# Reading substitutions in a minibinder for an archaeal prolyl isomerase

The target is an archaeal peptidyl-prolyl cis-trans isomerase, a type of enzyme that speeds rotation about the peptide bond preceding proline.

Target sequence: MADKISKGDFIKVDYTGSEKEGGRVFDTTDEALAKKENIYNENSKFGTITLVVGAGHVLPGLDKELTSLSVGDKKKITISKEDAFGSKDSDLIKLVPRSVFKRSRMNPVPGLPVEVGGRQGIVKTVSGGRINVDFNHPLAGKELEYEIEVKGKVTDQKEQVLSFFYLHLPKLDLKDIDIKISSGNAEIRTPNDENTRRYISMVKPIISRDVLNYISEIKKVTFIDVFE

The site combines a largely hydrophobic helical face, bearing Y199, M202 and I206, with loops around H57, H137 and P170. The binder has 88 residues and four helices.

Starting binder: MDILELFERIPYLDFSEMLDTLEEILERAREMFEEGKFSGYDPEVVEETLENVRRFIKDARPGPPNARATARVIEFAVELLRLVEESR

Computed backbone of the complex, before any changes:
């Protein structure tokens, strides 16, 4: 029987998100694809991720659909604009005087990305001395498509606690973090490394909230810093 | 509000407030940089760090919250905190 996915499950996934119309990729766990699609950022972490179903770790529209999957599924899921970046806000479509563009030596044409007053926008229309600019998020008004593969569940509680560290601190090597779970307490010993300790100190409230919210058997989180 | 208190607030804030707070921290860090407060660092590295934070905030603000974006806030906050603490 297929291993079904329920709200609160910890699942391992690979995904790629694209605009439904046109197919432009906007997010992916696949590093090679990110480079190919010119959305690679060297500060991003790629590869299979662990997330909690229904916890808001992904877009609302995707999060809603995770419970329709089973372990091993590879599915395409369409996300309505209401469950993604929403409709365009007509108040963010503004007339900008042409003189703003002359001072910055830009020649505004429909479709041109522009920055005006620190805000990113796209030129919609050019009429006389007025330029109509759309300052909405680029994905506002767009249906999205996710291709997602569920690689497995994480049921071991130590691994579940550790997954929140990887989720919130993806760039760190956390091999030395020690997690012991007993009597409803998650005891977390931090590595004796100043840099790692800085990051962990920043996320203690976030990690604690996630653990207490999503691992129901755990009632207390204890952090231990050992200085030697 | 003291800059160190701004850092302490970050993990308790919702995403929009995190970005607002990170932006305030960035503005103060840029003022400190202009005053010569980060002299232990290569100025080009400091400028690149500040610019990377600025670009992140601008790119993230229009979008909905998600774990990847929150992780980036934490990363940048710790980078800026290190600069501030080492200037004391």
């Amino acid at each position: 029987m297929a291993d079904k996915i329920s709200k609160g499950d910890f699942i391992k996934v690979d995904y790629t998100g694209s605009e439904k119309e046109g197919g432009r990729v906007f997010d992916t766990t696949d590093e090679a694809l990110a480079k190919k699609e010119n959305i690679y950022n060297e500060n991003s972490k790629f590869g299979t991720i662990t997330l909690v179903v229904g916890a808001g770790h992904v877009l609302p529209g995707l999060d809603k659909e995770l419970t329709s999957l089973s372990v091993g599924d590879k599915k395409k899921i369409t996300i309505s604009k209401e469950d993604a970046f929403g409709s365009k806000d007509s108040d963010l479509i503004k007339l900008v005087p042409r003189s703003v563009f002359k001072r910055s030596r830009m020649n505004p044409v429909p479709g041109l990305p522009v920055e005006v007053g620190g805000r990113q926008g796209i030129v919609k229309t050019v009429s006389g001395g007025r330029i109509n600019v759309d300052f909405n998020h680029p994905l506002a008004g767009k249906e999205l498509e996710y291709e997602i593969e569920v690689k497995g569940k994480v049921t071991d509680q130590k691994e579940q606690v550790l997954s929140f560290f990887y989720l919130h601190l993806p760039k760190l090597d956390l091999k030395d973090i020690d997690i012991k779970i007993s009597s409803g307490n998650a005891e977390i010993r931090t590595p004796n490394d100043e840099n790692t300790r800085r990051y962990i100190s920043m996320v203690k409230p976030i990690i604690s909230r996630d653990v207490l919210n999503y691992i129901s058997e755990i009632k207390k989180v204890t952090f231990i810093d050992v200085f030697e | 509000m003291d800059i160190l208190e701004l850092f302490e607030r970050i993990p308790y804030l919702d995403f929009s407030e995190m970005l607002d707070t990170l932006e305030e921290i960035l503005e103060r860090a840029r003022e400190m940089f202009e005053e010569g407060k980060f002299s232990g660092y290569d100025p080009e590295v400091v400028e690149e760090t500040l610019e990377n934070v600025r670009r992140f905030i601008k790119d993230a603000r229009p979008g909905p919250p998600n774990a990847r974006a929150t992780a980036r806030v934490i990363e940048f906050a710790v980078e800026l905190l290190r600069l501030v603490e080492e200037s004391r």

All structures and binding effects here are predictions, not measurements. Each candidate is built from, and compared with, the best design so far, called the parent. Substitutions are always in the binder.

## Candidate 1

Problem: What follows from K58G and P62N in helix 3?

Solution: The candidate ranks about level with the parent, which stays. Glycine gives up the lysine's faint contact with target G118 and Q120, while asparagine only grazes target H137, where proline rested. Neither original side chain seems essential.

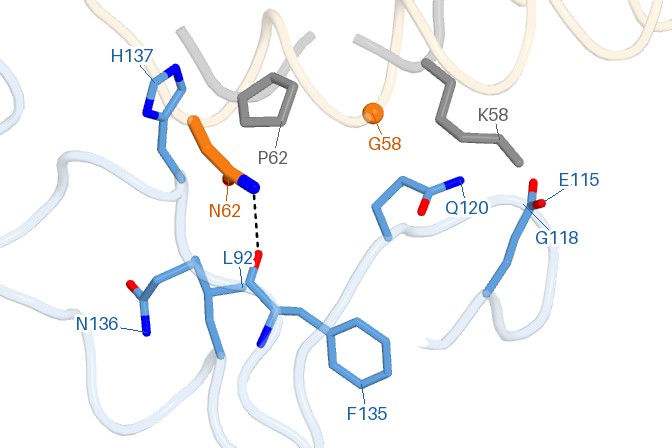
P62N and K58G near target G118, Q120 and H137, with old side chains gray, new ones orange and target residues blue. In every panel, a dashed line is a polar contact in that particular model; only those that persist from model to model count as bonds in the text.

## Candidate 2

Problem: How do A71S and V78S in helix 4 fare?

Solution: Predicted binding is much weaker. S71 still meets target H168 and P170, but S78 keeps only Y199, losing R198 and M202. Binder I74 also leaves target I206. Polar hydroxyls probably suit this hydrophobic face poorly.

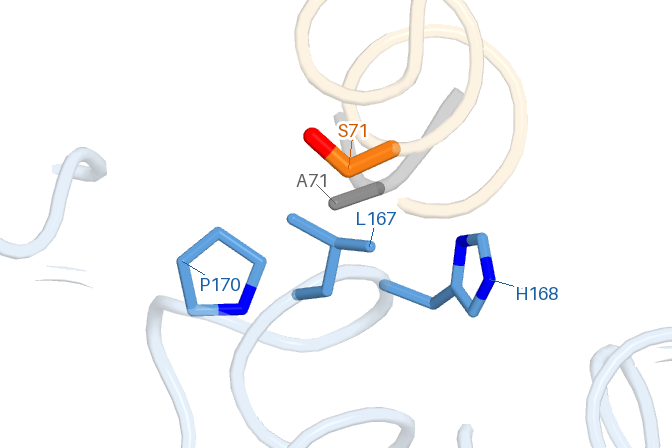
A71S beside target L167, H168 and P170.

## Candidate 3

Problem: What happens with F7E in helix 1 and V78H in helix 4?

Solution: The candidate ranks far lower, and the model cannot place it reliably. Both original residues lie by target M202, the phenylalanine only marginally. Polar replacements may disrupt that hydrophobic patch or the binder's own fold.

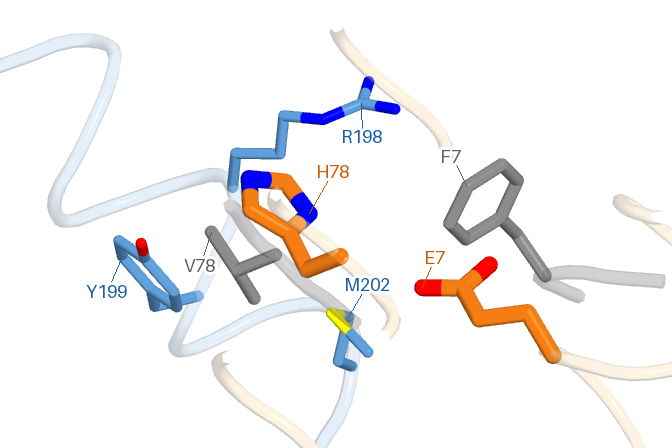
V78H and F7E with target R198, Y199 and M202.

## Candidate 4

Problem: What do two aromatics in helix 4, A71Y and E75F, do?

Solution: They are predicted to impair binding greatly. Y71 adds target L167 to its neighbours and F75 trades K171 for Y199, but binder A67 loses its backbone hydrogen bond to target H57. The rings may prevent the helix from seating closely.

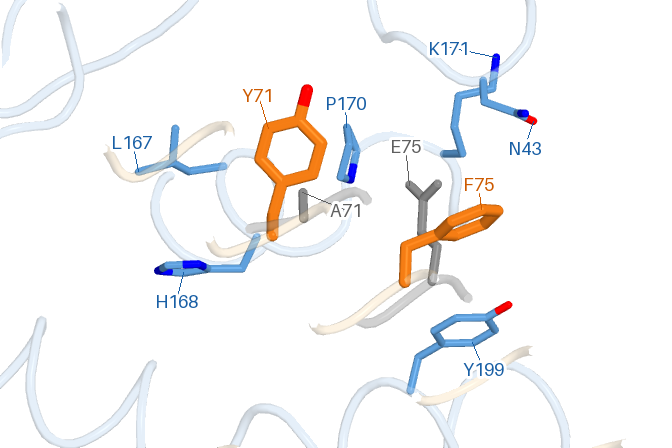
A71Y and E75F among target L167, H168, P170, K171 and Y199.

## Candidate 5

Problem: Where do P62L in helix 3 and E75M in helix 4 leave the design?

Solution: Predicted affinity is essentially unchanged, so the parent stays. Leucine keeps target H137 and adds N136; methionine moves from target K171 to N43. The glutamate appears replaceable.

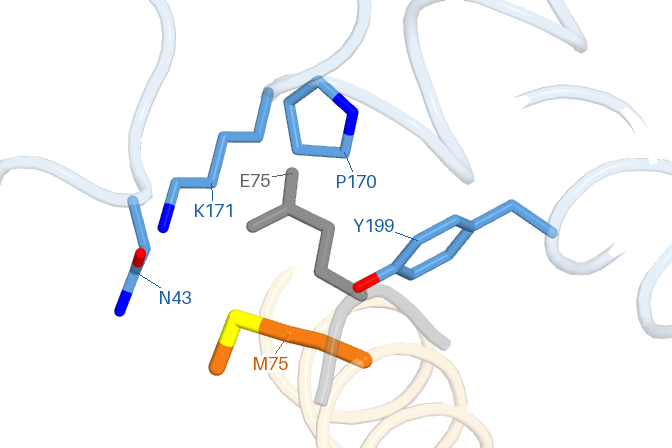
E75M near target N43, P170, K171 and Y199.

## Candidate 6

Problem: What comes of R68K, E75M and R82E along helix 4?

Solution: The ranking hardly moves, and the parent is retained. K68 preserves the salt bridge to target D27, and M75 stays against K171. E82 loses a hydrogen bond to target N195 but removes a positive charge near R198, effects that may cancel.

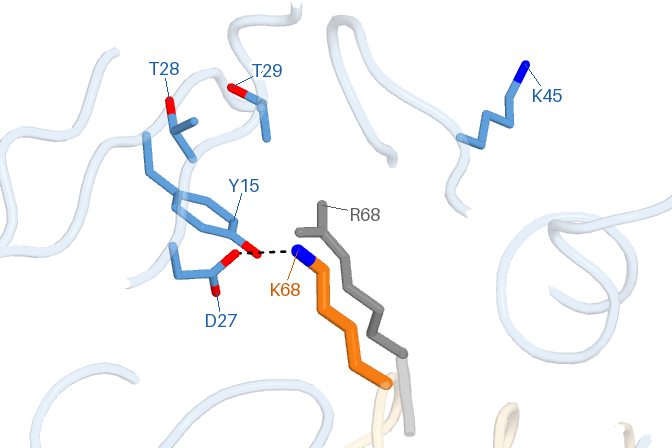
R68K with target Y15, D27, T28 and K45.

## Candidate 7

Problem: How does helix 1 respond to F7M and Y12M?

Solution: The pair is expected to hurt badly, and no dependable complex emerges. In the parent, Y12 lies against target P205 and F7 brushes M202. Methionine is hydrophobic too, so ring shape may matter, for binding or for folding.

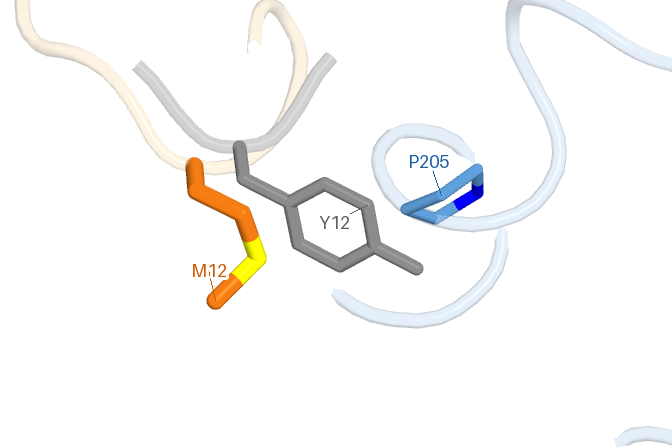
Y12M by target P205, with the variant laid onto the parent's pose.

## Candidate 8

Problem: What results from P62T in helix 3 with E75M and A77L in helix 4?

Solution: Predicted affinity is far lower. T62 loosens contact with target H137, and M75 shifts to N43 and P170. L77 presses on target M202, while binder I74 loses target I206. Since E75M appears in two neutral candidates, suspicion falls on the other substitutions, perhaps through crowding at 77.

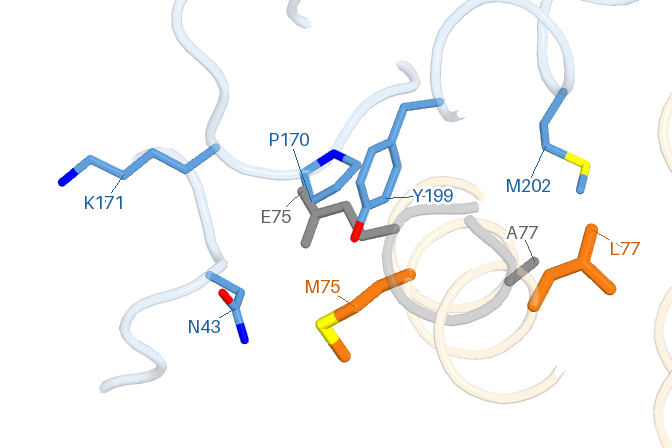
E75M and A77L near target N43, P170 and M202.

## Candidate 9

Problem: What is the effect of R54K in helix 3, P64S in the following loop and A67L in helix 4?

Solution: The candidate ranks lower. Position 54 remains peripheral. Serine largely gives up proline's hydrophobic contact with target L59 and F85. L67 still touches target H57 and L167 but lacks the backbone hydrogen bond. Either loss could contribute.

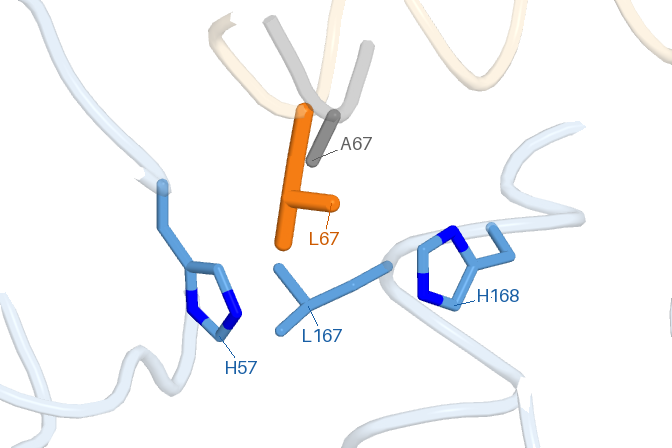
A67L beside target H57, L167 and H168.

## Candidate 10

Problem: How do F7Q in helix 1, N66Y in the loop and E75L in helix 4 perform?

Solution: Predicted binding weakens sharply. All three find target partners: Q7 meets M202, Y66 meets L59, and L75 meets N43, P170 and Y199. However, binder A67, I74 and V78 lose their packing against target H57, I206 and M202, respectively. The new contacts apparently do not make up for these.

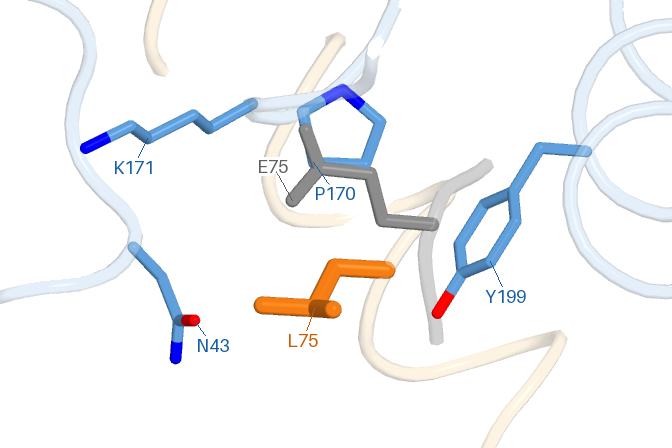
E75L among target N43, P170, K171 and Y199.

## Candidate 11

Problem: What about Y12N, K58W and I74E, in helices 1, 3 and 4?

Solution: This candidate ranks far lower, with no trustworthy docking. Burying glutamate where isoleucine meets target M202, V203 and I206 is plausibly costly. Removing the ring beside target P205, or adding bulk near G118, could also contribute.

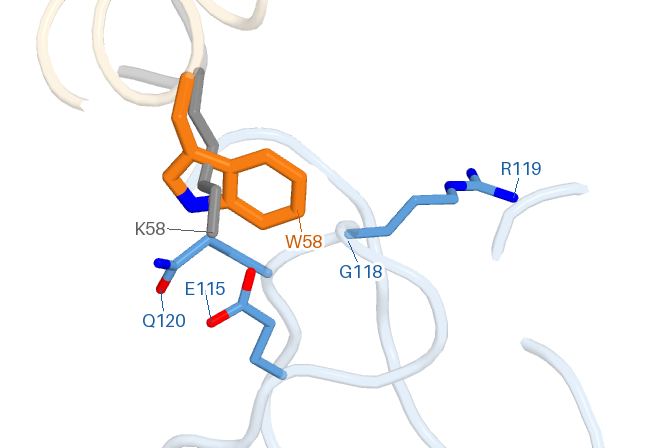
K58W near target E115, G118 and Q120, with the variant laid onto the parent's pose.

## Candidate 12

Problem: What do P62L in helix 3 and N66D in the loop yield?

Solution: Predicted binding is stronger, and this candidate becomes the parent. L62 keeps target H137, D66 settles against target V58, and binder I10 gains target M202. P62L gave no gain alongside E75M, which hints at a role for the aspartate, though neither substitution is tested alone.

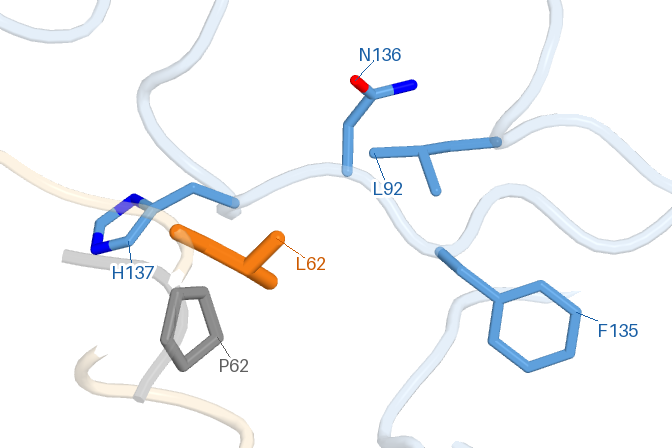
P62L with target L92, F135, N136 and H137.

## Candidate 13

Problem: How does helix 4 take A67G, E79G and E86D?

Solution: They are predicted to impair binding severely. G67 loses the backbone hydrogen bond and close fit with target H57. Positions 79 and 86 shed only faint contacts, but binder R55 loses a salt bridge to target E115. Two flexible glycines may destabilize the helix.

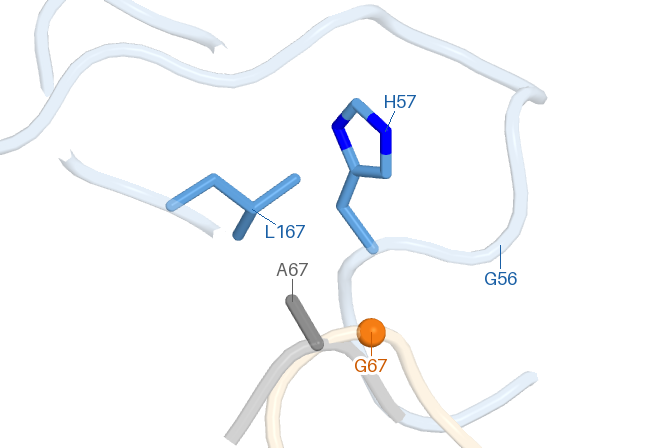
A67G next to target G56, H57 and L167.

## Candidate 14

Problem: What follows from K58R in helix 3 with R68Y and L81F in helix 4?

Solution: Predicted affinity drops a long way. R58 reaches target Q120, and F81 only skims R198. Y68 touches target K45, I49, L167 and P170 but forfeits the D27 salt bridge. Polar links to target E115, G118 and R209 also disappear. Lysine's tolerance at 68 suggests that charge matters there.

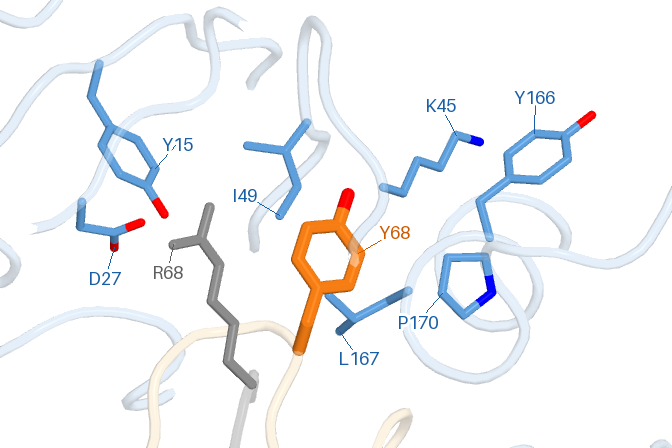
R68Y among target D27, K45, I49, L167 and P170.

## Candidate 15

Problem: What do A77F and L81W do in helix 4?

Solution: They are expected to hurt considerably. F77 keeps alanine's contact with target M202, and W81 engages R198 and M202 more than leucine does. The contacts do not explain the drop; crowding is one possibility.

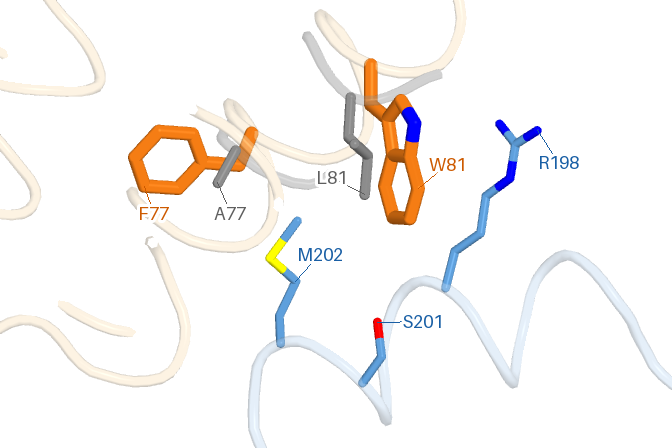
L81W and A77F by target R198, S201 and M202.

## Candidate 16

Problem: How do E75K, E79D and E86W in helix 4 compare with the parent?

Solution: Predicted binding is weaker. K75 loses this parent's salt bridge to target K171 and lies by N43 and P170, while D79 and W86 offer little contact. The binder shifts, and its I10 leaves target M202. Repulsion between the lysines may contribute.

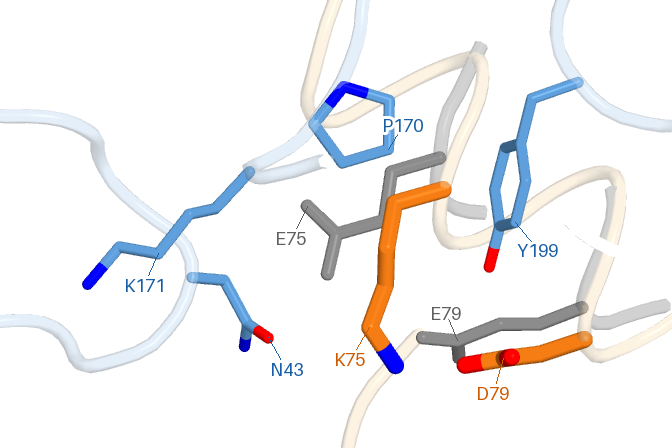
E75K and E79D near target N43, P170, K171 and Y199.

## Candidate 17

Problem: What comes of A77M and L81I in helix 4?

Solution: The candidate ranks much lower. Both new side chains touch target M202, but binder I10 and I74 lose it, and binder V78 loses target R198. As with leucine and phenylalanine, extra bulk at 77 may disturb the fit, although it is never tested alone.

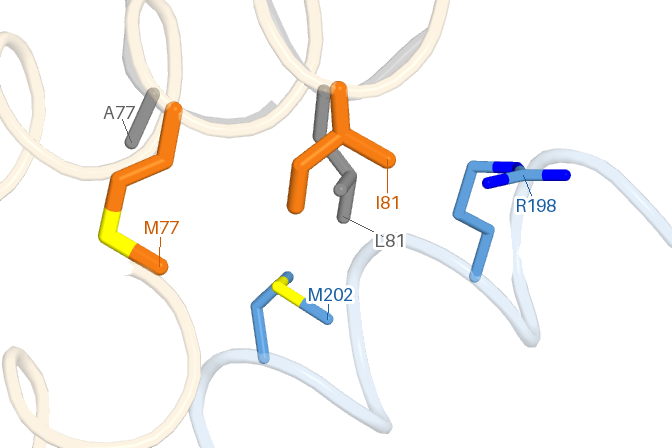
L81I and A77M beside target R198 and M202.

## Candidate 18

Problem: What happens with K58N and D59R in helix 3 and V73L in helix 4?

Solution: The set is predicted to improve binding and becomes the parent. N58 hydrogen-bonds to the backbone of target G118, as binder R54 stops doing so. Where aspartate only brushed target H137, R59 lies along H137 and P138 and hydrogen-bonds to Q120. L73, like valine, makes no lasting target contact. The new polar contacts may explain the gain, but no substitution is isolated.

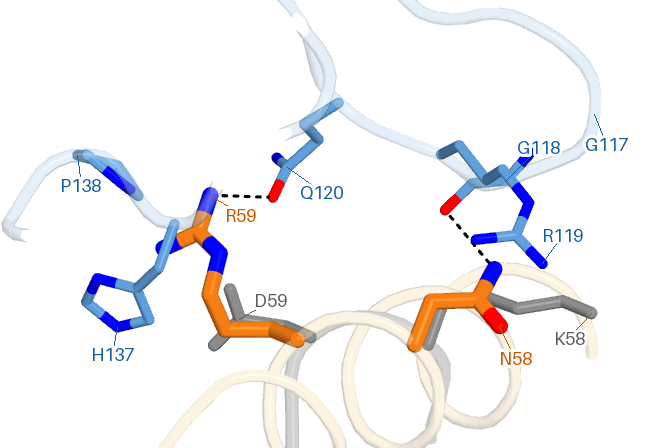
D59R and K58N with target G118, Q120, H137 and P138.

## What this target wants

Candidate 18 is the best design overall. It ranks higher than the start, has a confidently predicted interface, and carries K58N, D59R, P62L, N66D and V73L.

Final binder: MDILELFERIPYLDFSEMLDTLEEILERAREMFEEGKFSGYDPEVVEETLENVRRFINRARLGPPDARATARLIEFAVELLRLVEESR

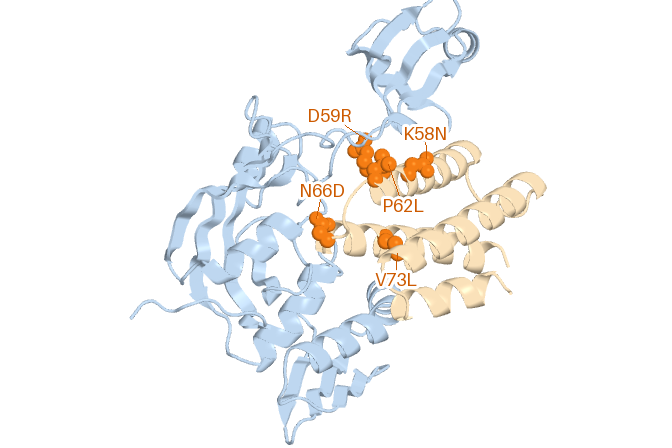
The final complex, with the target pale blue, the binder pale orange and side chains that differ from the start as orange spheres.

The predictions favor a close hydrophobic fit: binder I74 and V78 against the target helix around M202, with binder I10, P11 and Y12 alongside and P64 against target L59 and F85. They favor alanine at binder positions 67, 71 and 77, with A67 hydrogen-bonded through its backbone to target H57.

Around this core, they favor a positive residue at binder 68 for target D27 and the combination of L62 and D66. Hydrogen-bonding side chains at binder 58 and 59 appear to suit target G118 and Q120.

As every candidate combines substitutions, the cautions are inferences: avoid polar residues at 74 and 78, bulk at 67, 71, 77 and 81, glycines in helix 4, and loss of the aromatics at 7 and 12.